Researcher: The target is alkylmercury lyase from Sinomonas: MRFPPTIHVLYIEDCPNWEGALRLARDAAWSAGAAEVDVLATEVSTPQQAAQLGFAGSPTILVAGRDPFPGVRSPALKCRVFQTSGGPSGLPDRGQLVQAIRTAIAA

The starting nanobody is: EVQLVESGGGLVQAGGSLRLSCAASGSTSGYLITGWYRQAPGKQRVVVASIIGDGVTTYSNSVKGRFTISRDNAKNTVYLQMNSLKPEDTAVYYCWLFRVGEGDYWGQGTQVTVSS

Structure prediction before any mutation:
């Protein structure tokens, strides 16, 4: 691989957190020392796409192709709730995402 | 593991056309996000176009209406038809493939040079 891995934010438009997830992912990549990592947004339109992309609710954040957060893969086009140190949230813990990115770029 | 090989780059006058091809070999089953990035001299690599599964396409604003991405699943090949080329399109074009669970695969790149 000649380039750093990508980060994919899989989303459905009707869930409100996808823009926040993009900002979070870009911030986390910067904090991980990987500011040139490309963060892509991918809209999921069908249950078939959801199943094939490994969707676990909106947003799903794939770091180098893997979801670093526990969840059940589902073809359902629904919003995701993350269990964070501050309670349930539509976005995951920033620190956990930074660590996932650090692990991916070290590999 | 997937291997990607680009072809079709070259030198062309402004206003001209080129068609890039990217042949994928190895394990290519399942739905994939495939596409093209480009890197101009001294610039960051940026996405140009992508295609998901069976036909949802995305284009950067700078190429909309001029470039078309397509895929031939029987040949495991993705194409970028580039029309109305401008000197600003001069770059190394990289084929890109994303596979859930495995991440990103990149081609070696093909040079496109657009002269005025």
């Amino acid at each position: 691989m000649r380039f750093p891995p990508t980060i994919h934010v899989l989303y459905i438009e009707d869930c409100p957190n996808w823009e926040g997830a993009l900002r979070l992912a870009r911030d986390a990549a910067w904090s991980a020392g990987a500011a040139e990592v490309d963060v892509l947004a991918t809209e999921v339109s069908t249950p078939q796409q959801a199943a094939q992309l490994g969707f676990a609710g909106s947003p799903t954040i794939l770091v180098a192709g893997r979801d670093p957060f526990p969840g059940v893969r589902s073809p359902a086009l629904k919003c995701r709730v993350f269990q964070t140190s501050g309670g349930p949230s539509g976005l995951p813990d920033r620190g956990q995402l930074v660590q996932a990115i650090r692990t991916a770029i070290a590999a | 593991e997937v291997q990607l090989v680009e072809s079709g780059g070259g030198l062309v006058q402004a206003g001209g056309s080129l068609r890039l091809s990217c042949a994928a070999s190895g394990s290519t089953s399942g739905y994939l996000i495939t596409g093209w990035y480009r890197q101009a001299p001294g610039k960051q690599r940026v996405v140009v176009a992508s295609i998901i599964g069976d036909g949802v396409t995305t284009y950067s604003n700078s190429v909309k209406g001029r470039f078309t991405i397509s895929r031939d699943n029987a040949k495991n090949t993705v194409y970028l038809q580039m029309n109305s080329l401008k000197p600003e399109d001069t770059a190394v074009y990289y084929c890109w493939l994303f596979r859930v669970g495995e991440g990103d695969y990149w081609g070696q790149g093909t040079q496109v040079t657009v002269s005025s």

Modeller: All structures and binding changes here are computed predictions, not laboratory measurements.

Researcher: Numbering sequentially along each chain, the first step swaps the binder's Phe98 to Gln, in the CDR3 loop. How does that affect the bound state?

Modeller: It is predicted to be destabilised. Neither design can be placed reliably on the target, so contacts offer no explanation. The starting design remains the incumbent, our best so far.

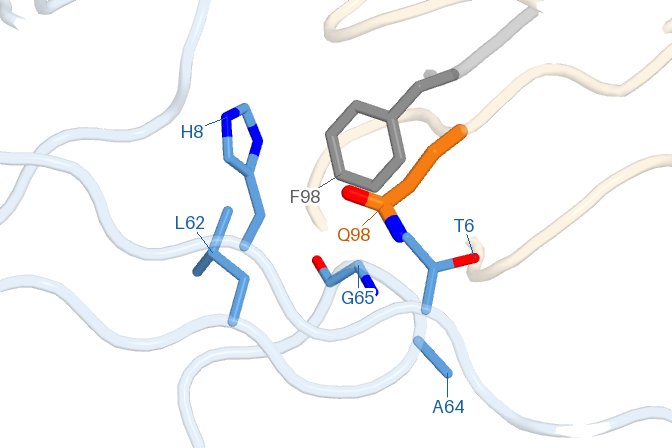
Phe98 to Gln, with the old side chain gray, the new one orange, and target Thr6, His8, Leu62, Ala64 and Gly65 blue. Dashes in these pictures mark polar contacts in a single prediction; the discussion ignores those that don't recur across predictions.

Researcher: What happens to binding with Phe98 to Met?

Modeller: Predicted binding stays about level. Methionine keeps the position hydrophobic, but the pose is still uncertain, and Phe98 stays.

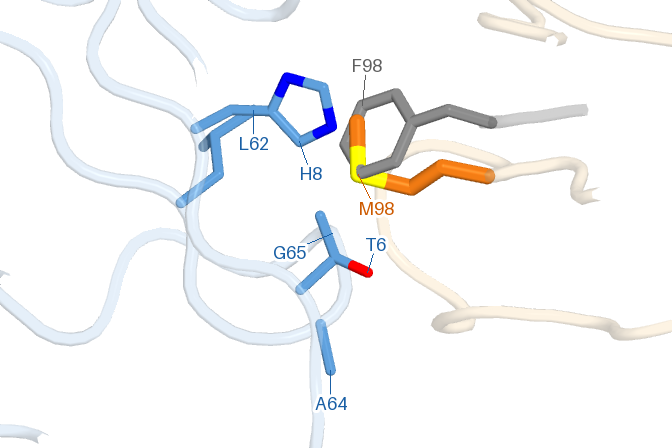
Phe98 to Met, with target Thr6, His8 and Leu62.

Researcher: Summarise the consequence of Phe98 to Ile.

Modeller: Reduced binding is predicted. Isoleucine is also hydrophobic, though branched near the backbone; without a dependable pose, the cause is unclear.

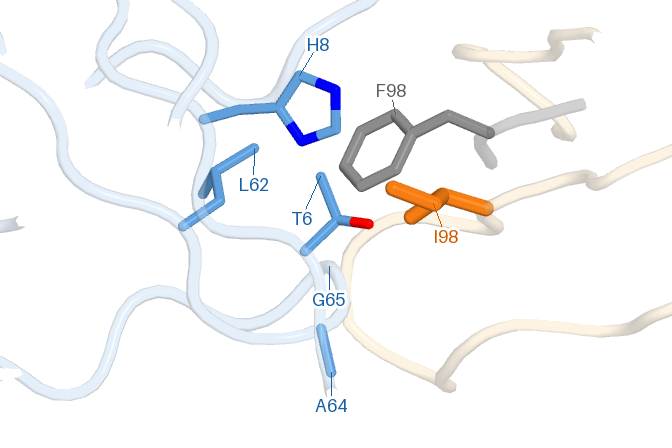
Phe98 to Ile, with target Thr6, Ala64 and Gly65.

Researcher: What is your verdict on Asp104 to Gln, further along CDR3?

Modeller: Unfavourable; modelled binding goes down. The swap removes a charge and lengthens the side chain, but the binder's placement is too uncertain to say which matters.

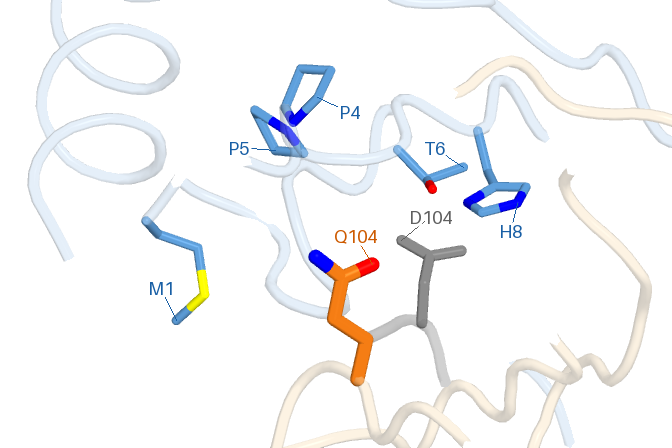
Asp104 to Gln, with target Pro4, Pro5 and Thr6.

Researcher: This step combines Gly53 to Thr in CDR2 with Phe98 to Thr and Val100 to Ile in CDR3. Does it bind more poorly than the incumbent?

Modeller: No, it is predicted to bind more strongly, and becomes the incumbent. A credible pose emerges: the binder's Thr98 hydrogen-bonds to target Thr6, and its Ile100 rests against target Leu53, while its Thr53 makes no consistent contact. A small polar partner and a hydrophobic pairing plausibly help, but no single swap can take the credit.

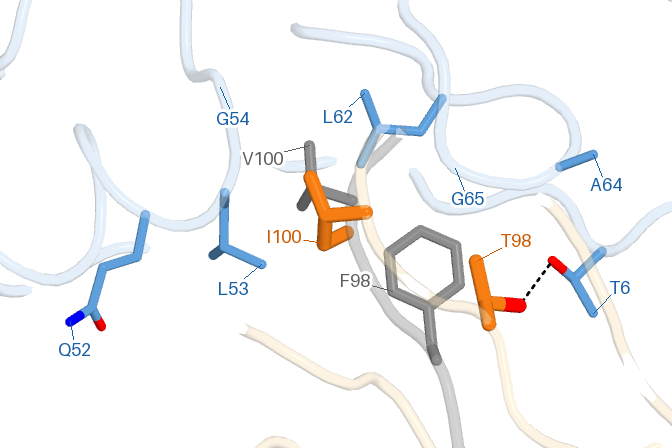
Phe98 to Thr and Val100 to Ile, with target Thr6 and Leu53.

Researcher: Next come Val56 to Ser in CDR2, with Thr98 to Tyr and Glu102 to Tyr in CDR3. Val56 grazes target Thr42 and Gln49, Thr98 bonds to target Thr6, and Glu102's backbone hydrogen-bonds to target Arg66. Is this bad news?

Modeller: Yes, predicted binding weakens, and the pose becomes unreliable. Tyrosine may be too bulky at position 98, though the three effects cannot be separated.

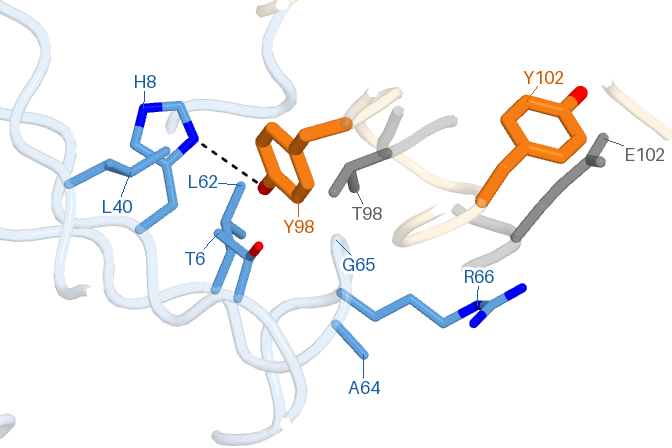
Thr98 to Tyr and Glu102 to Tyr, with target Thr6 and Arg66.

Researcher: The binder's Tyr31, in CDR1, lies against target Gln52 and Leu53. How do Tyr31 to Phe, Thr98 to Tyr and Ile100 to Asp together affect the bound state?

Modeller: It is strongly destabilised in the prediction, with no trustworthy pose. Putting a carboxylate against target Leu53 could be costly, but either other swap may contribute.

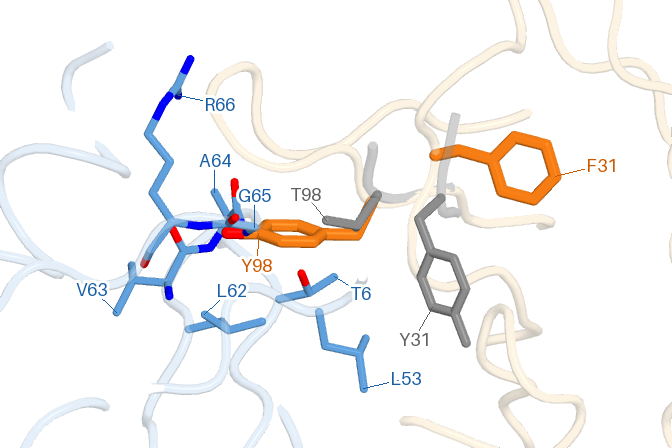
Thr98 to Tyr and Tyr31 to Phe, overlaid on the earlier pose, with target Thr6 and Leu53.

Researcher: In CDR3, Gly101 hydrogen-bonds through its backbone to target Arg66 and the backbone of target Gly65. What happens with Gly101 to Asp?

Modeller: Predicted binding increases, and this becomes the incumbent. Asp101 keeps both bonds and adds a salt bridge to target Arg73, while the binder's Trp106 gains contact with target Thr6. The likely benefit is a charge pair added without disturbing the backbone bonds.

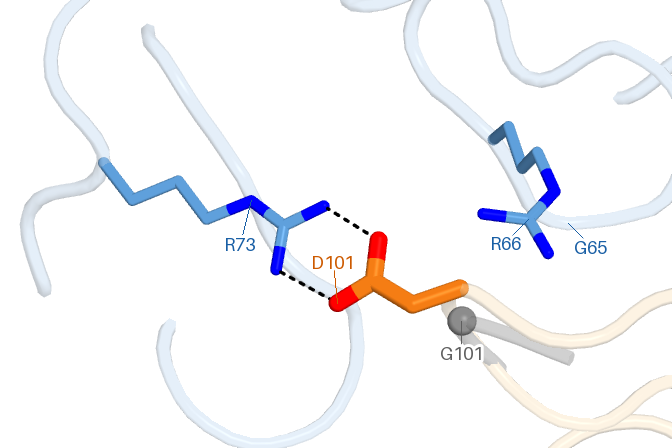
Gly101 to Asp, with target Gly65, Arg66 and Arg73.

Researcher: Summarise the effect of Thr98 to Ser, at the position bonded to target Thr6.

Modeller: Reduced binding is expected. Serine only brushes target Thr6, Ala64 and Gly65, losing the hydrogen bond. The binder's Trp96 and Trp106 stop packing against target Thr6, although Trp96 now hydrogen-bonds to it. Threonine's methyl group may hold its hydroxyl in a useful orientation.

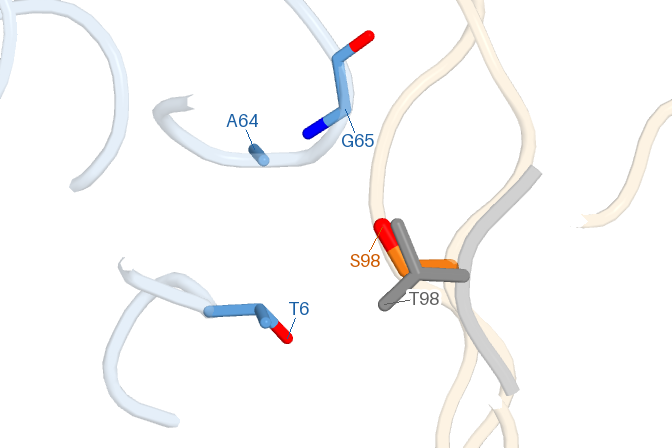
Thr98 to Ser, with target Thr6, Ala64 and Gly65.

Researcher: The binder's Thr53 has no lasting target contact. What verdict would you give Thr53 to Ile?

Modeller: Neutral; computed binding is essentially flat. Isoleucine just skims target Gln52, suggesting that this position is peripheral. Thr53 stays.

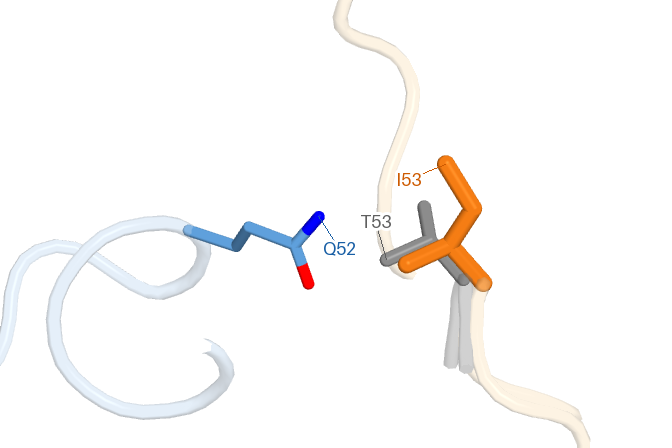
Thr53 to Ile, with target Gln52.

Researcher: The binder's Asp104 hydrogen-bonds to both backbone and side chain of target Thr6, and sits against that residue and target Ala64. Does Asp104 to Tyr weaken binding?

Modeller: Yes, predicted binding is far poorer, and the pose is no longer well defined. A bulky ring probably cannot reproduce the compact carboxylate's bonding to target Thr6.

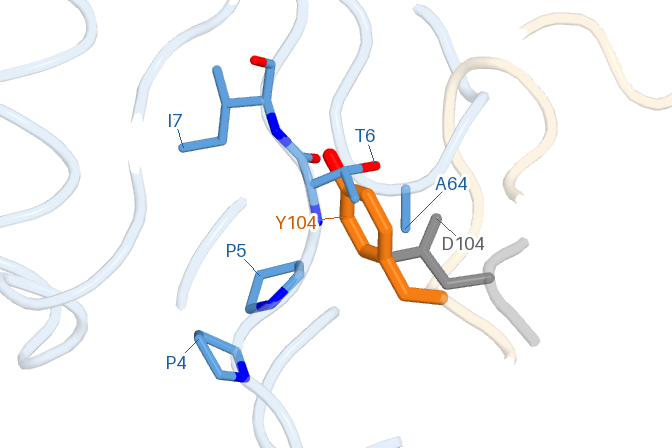
Asp104 to Tyr, overlaid on the earlier pose, with target Thr6 and Ala64.

Researcher: In the current incumbent, Tyr31 no longer touches the target consistently. Is Tyr31 to Arg bad news?

Modeller: No, it brings a large predicted gain and becomes the incumbent. Arg31 hydrogen-bonds to the backbone of target Ala51 and lies along target Gln52. Framework contacts shift too: the binder's Tyr37, Gln39 and Gln44 engage target Val37, Glu36 and Asp38 respectively, while its Val47 and Tyr94 lose contacts. Arginine's long reach may secure the target helix, apparently outweighing the like charge of nearby target Arg73.

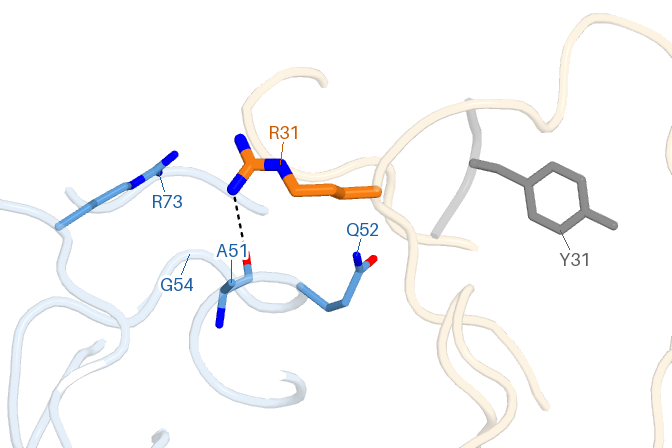
Tyr31 to Arg, with the old binder overlaid on the new pose, beside target Ala51, Gln52 and Arg73.

Researcher: The binder's Ile100 contacts target Leu53. How would you characterise the bound state after Ile100 to Gln?

Modeller: Greatly destabilised, by prediction, with no reliable placement left. This single swap suggests that target Leu53 needs a hydrophobic partner here, consistent with the earlier combination containing aspartate.

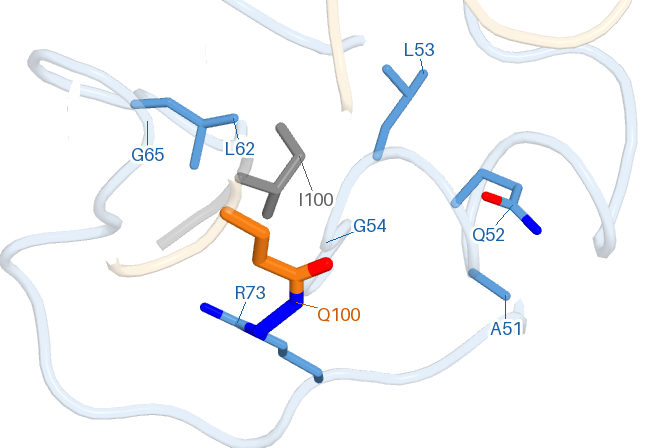
Ile100 to Gln, with target Gln52, Leu53 and Gly54.

Researcher: Ile33, in CDR1, also leans on target Leu53. What happens with Ile33 to Arg?

Modeller: Modelled binding falls sharply. Arg33 hydrogen-bonds to target His8 and Thr42 and contacts target Leu40, but leaves the leucine, and the binder's Arg31 loses its hold on the helix. The new polar bonds apparently cannot repay those losses.

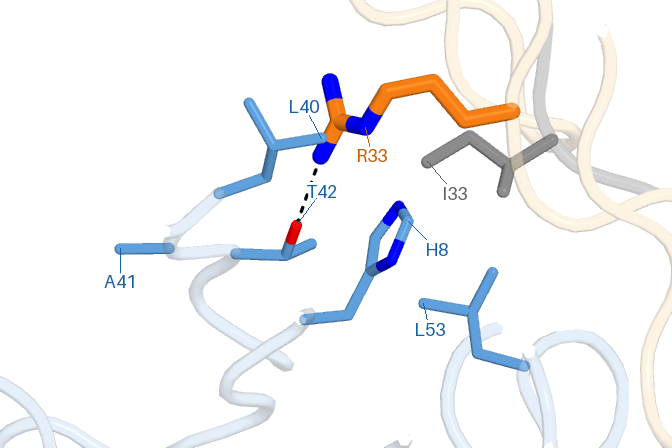
Ile33 to Arg, with target His8, Leu40, Thr42 and Leu53.

Researcher: Asp54, in CDR2, hydrogen-bonds to target Gln48 and touches target Gln52 as well. Summarise the consequence of Asp54 to Gln.

Modeller: Predicted binding is about unaltered. Glutamine keeps only the contact with target Gln52, so the hydrogen bond seems dispensable. Asp54 stays.

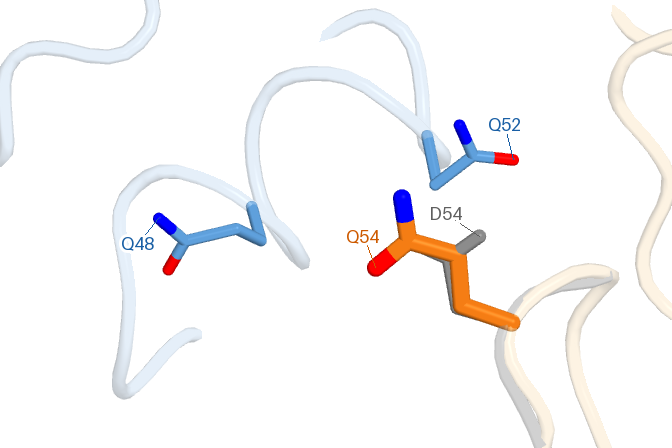
Asp54 to Gln, with target Gln48 and Gln52.

Researcher: What is your verdict on Gly30 to Ser, Arg31 to Gly and Thr53 to Gly together? In the binder, Gly30 has no stable contact, Arg31 holds target Ala51 and Gln52, and Thr53 now grazes the latter.

Modeller: Very unfavourable; expected binding drops steeply. Ser30 gains no steady contact, and Gly53 still grazes target Gln52. Gly31 makes a backbone bond to that glutamine, but arginine's contacts vanish, along with framework contacts to target Ala35, Glu36 and Val37. Losing arginine is a plausible cause, though this step does not isolate it.

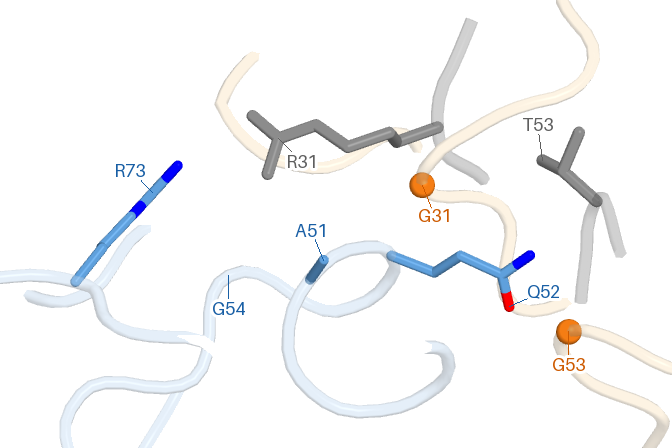
Arg31 to Gly and Thr53 to Gly, with target Ala51, Gln52 and Arg73.

Researcher: Ile52, in CDR2, nestles against target Gln49, Gln52 and Leu53. Does the Ile52 to Leu variant bind more poorly?

Modeller: No, predicted binding is comparable. Leucine retains contact with target Gln49 and Leu53, although the binder's Ile33 loses its contact with the latter. A similarly sized hydrophobic residue seems adequate, but Ile52 stays.

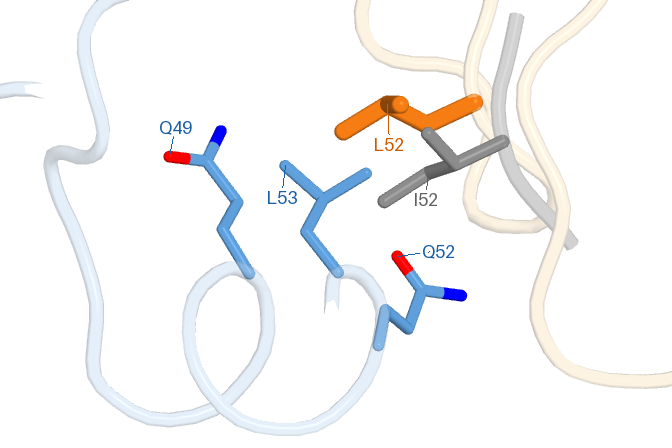
Ile52 to Leu, with target Gln49, Gln52 and Leu53.

Researcher: Is Asp54 to Tyr, at the position touching target Gln48 and Gln52, bad news?

Modeller: Yes, computed binding declines. Tyrosine instead bonds to the backbone of target Glu43 and meets target Gln49 and Leu53. The binder's Leu32 gains contacts, but its Arg31 loses the helix. Since glutamine is tolerated, displacement by the ring is a likelier cause than the lost charge.

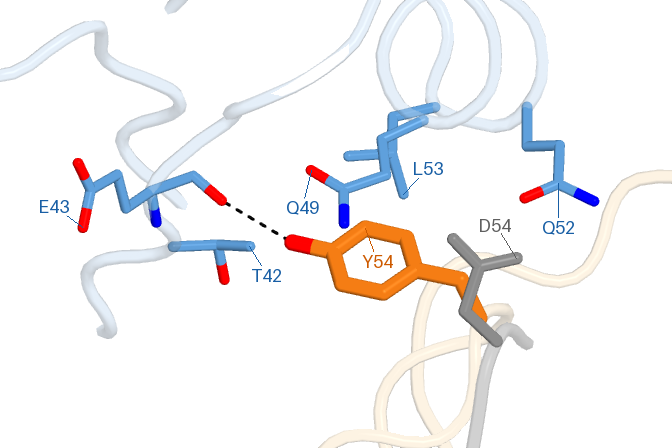
Asp54 to Tyr, with the old binder overlaid on the new pose, beside target Glu43, Gln49 and Leu53.

Researcher: How does Thr98 to Leu, replacing the hydroxyl bonded to target Thr6, affect the bound state?

Modeller: It is predicted to be destabilised. Leucine fits against target Ala64 and Gly65 but cannot make that bond. The binder's Asp104 also loses contact with target Ala64, and its Ile52 with target Leu53. Extra hydrophobic bulk seems a poor substitute for threonine's fit.

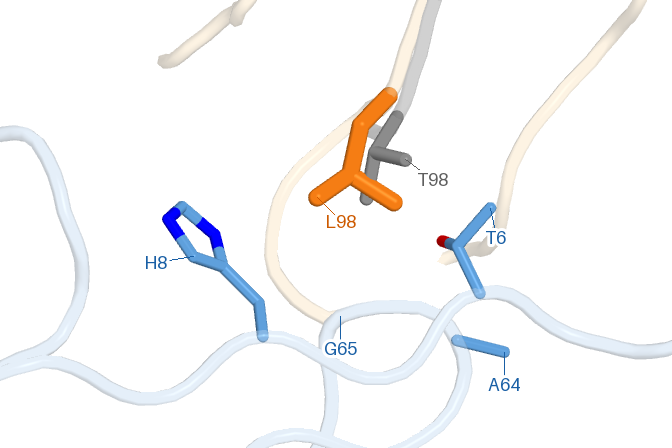
Thr98 to Leu, with target Thr6, Ala64 and Gly65.

Researcher: Which design is best overall?

Modeller: The incumbent carrying Tyr31 to Arg, Gly53 to Thr, Phe98 to Thr, Val100 to Ile and Gly101 to Asp. It has a confidently modelled interface and is predicted to bind far better than the start.

Its sequence is: EVQLVESGGGLVQAGGSLRLSCAASGSTSGRLITGWYRQAPGKQRVVVASIITDGVTTYSNSVKGRFTISRDNAKNTVYLQMNSLKPEDTAVYYCWLTRIDEGDYWGQGTQVTVSS

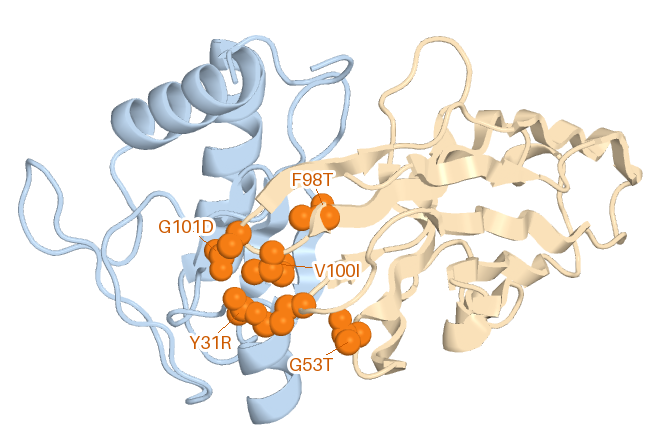
The final complex, with the target pale blue, the binder pale orange and the changed side chains as orange spheres.

Researcher: What does this target want from a binder?

Modeller: The predictions favour hydrophobic side chains at binder positions 33, 52 and 100, gathered around target Leu53, and compact hydrogen-bonding residues, Thr98 and Asp104, facing target Thr6. They also favour the binder's Arg31 reaching the backbone of target Ala51, and its Asp101 pairing with target Arg73 while the CDR3 backbone bonds to target Gly65 and Arg66.

The binder's framework adds contacts through Tyr37, Gln39, Gln44, Arg45 and Trp106, around target Ala35 to Asp38, though no swap tests these. Binder position 53 tolerates isoleucine, 54 glutamine and 52 leucine.

The predictions argue against polar or charged replacements at 33 and 100, tyrosine at 54 or 104, and serine or leucine in place of Thr98. They also caution against gaining new contacts at the cost of Arg31's hold on the helix.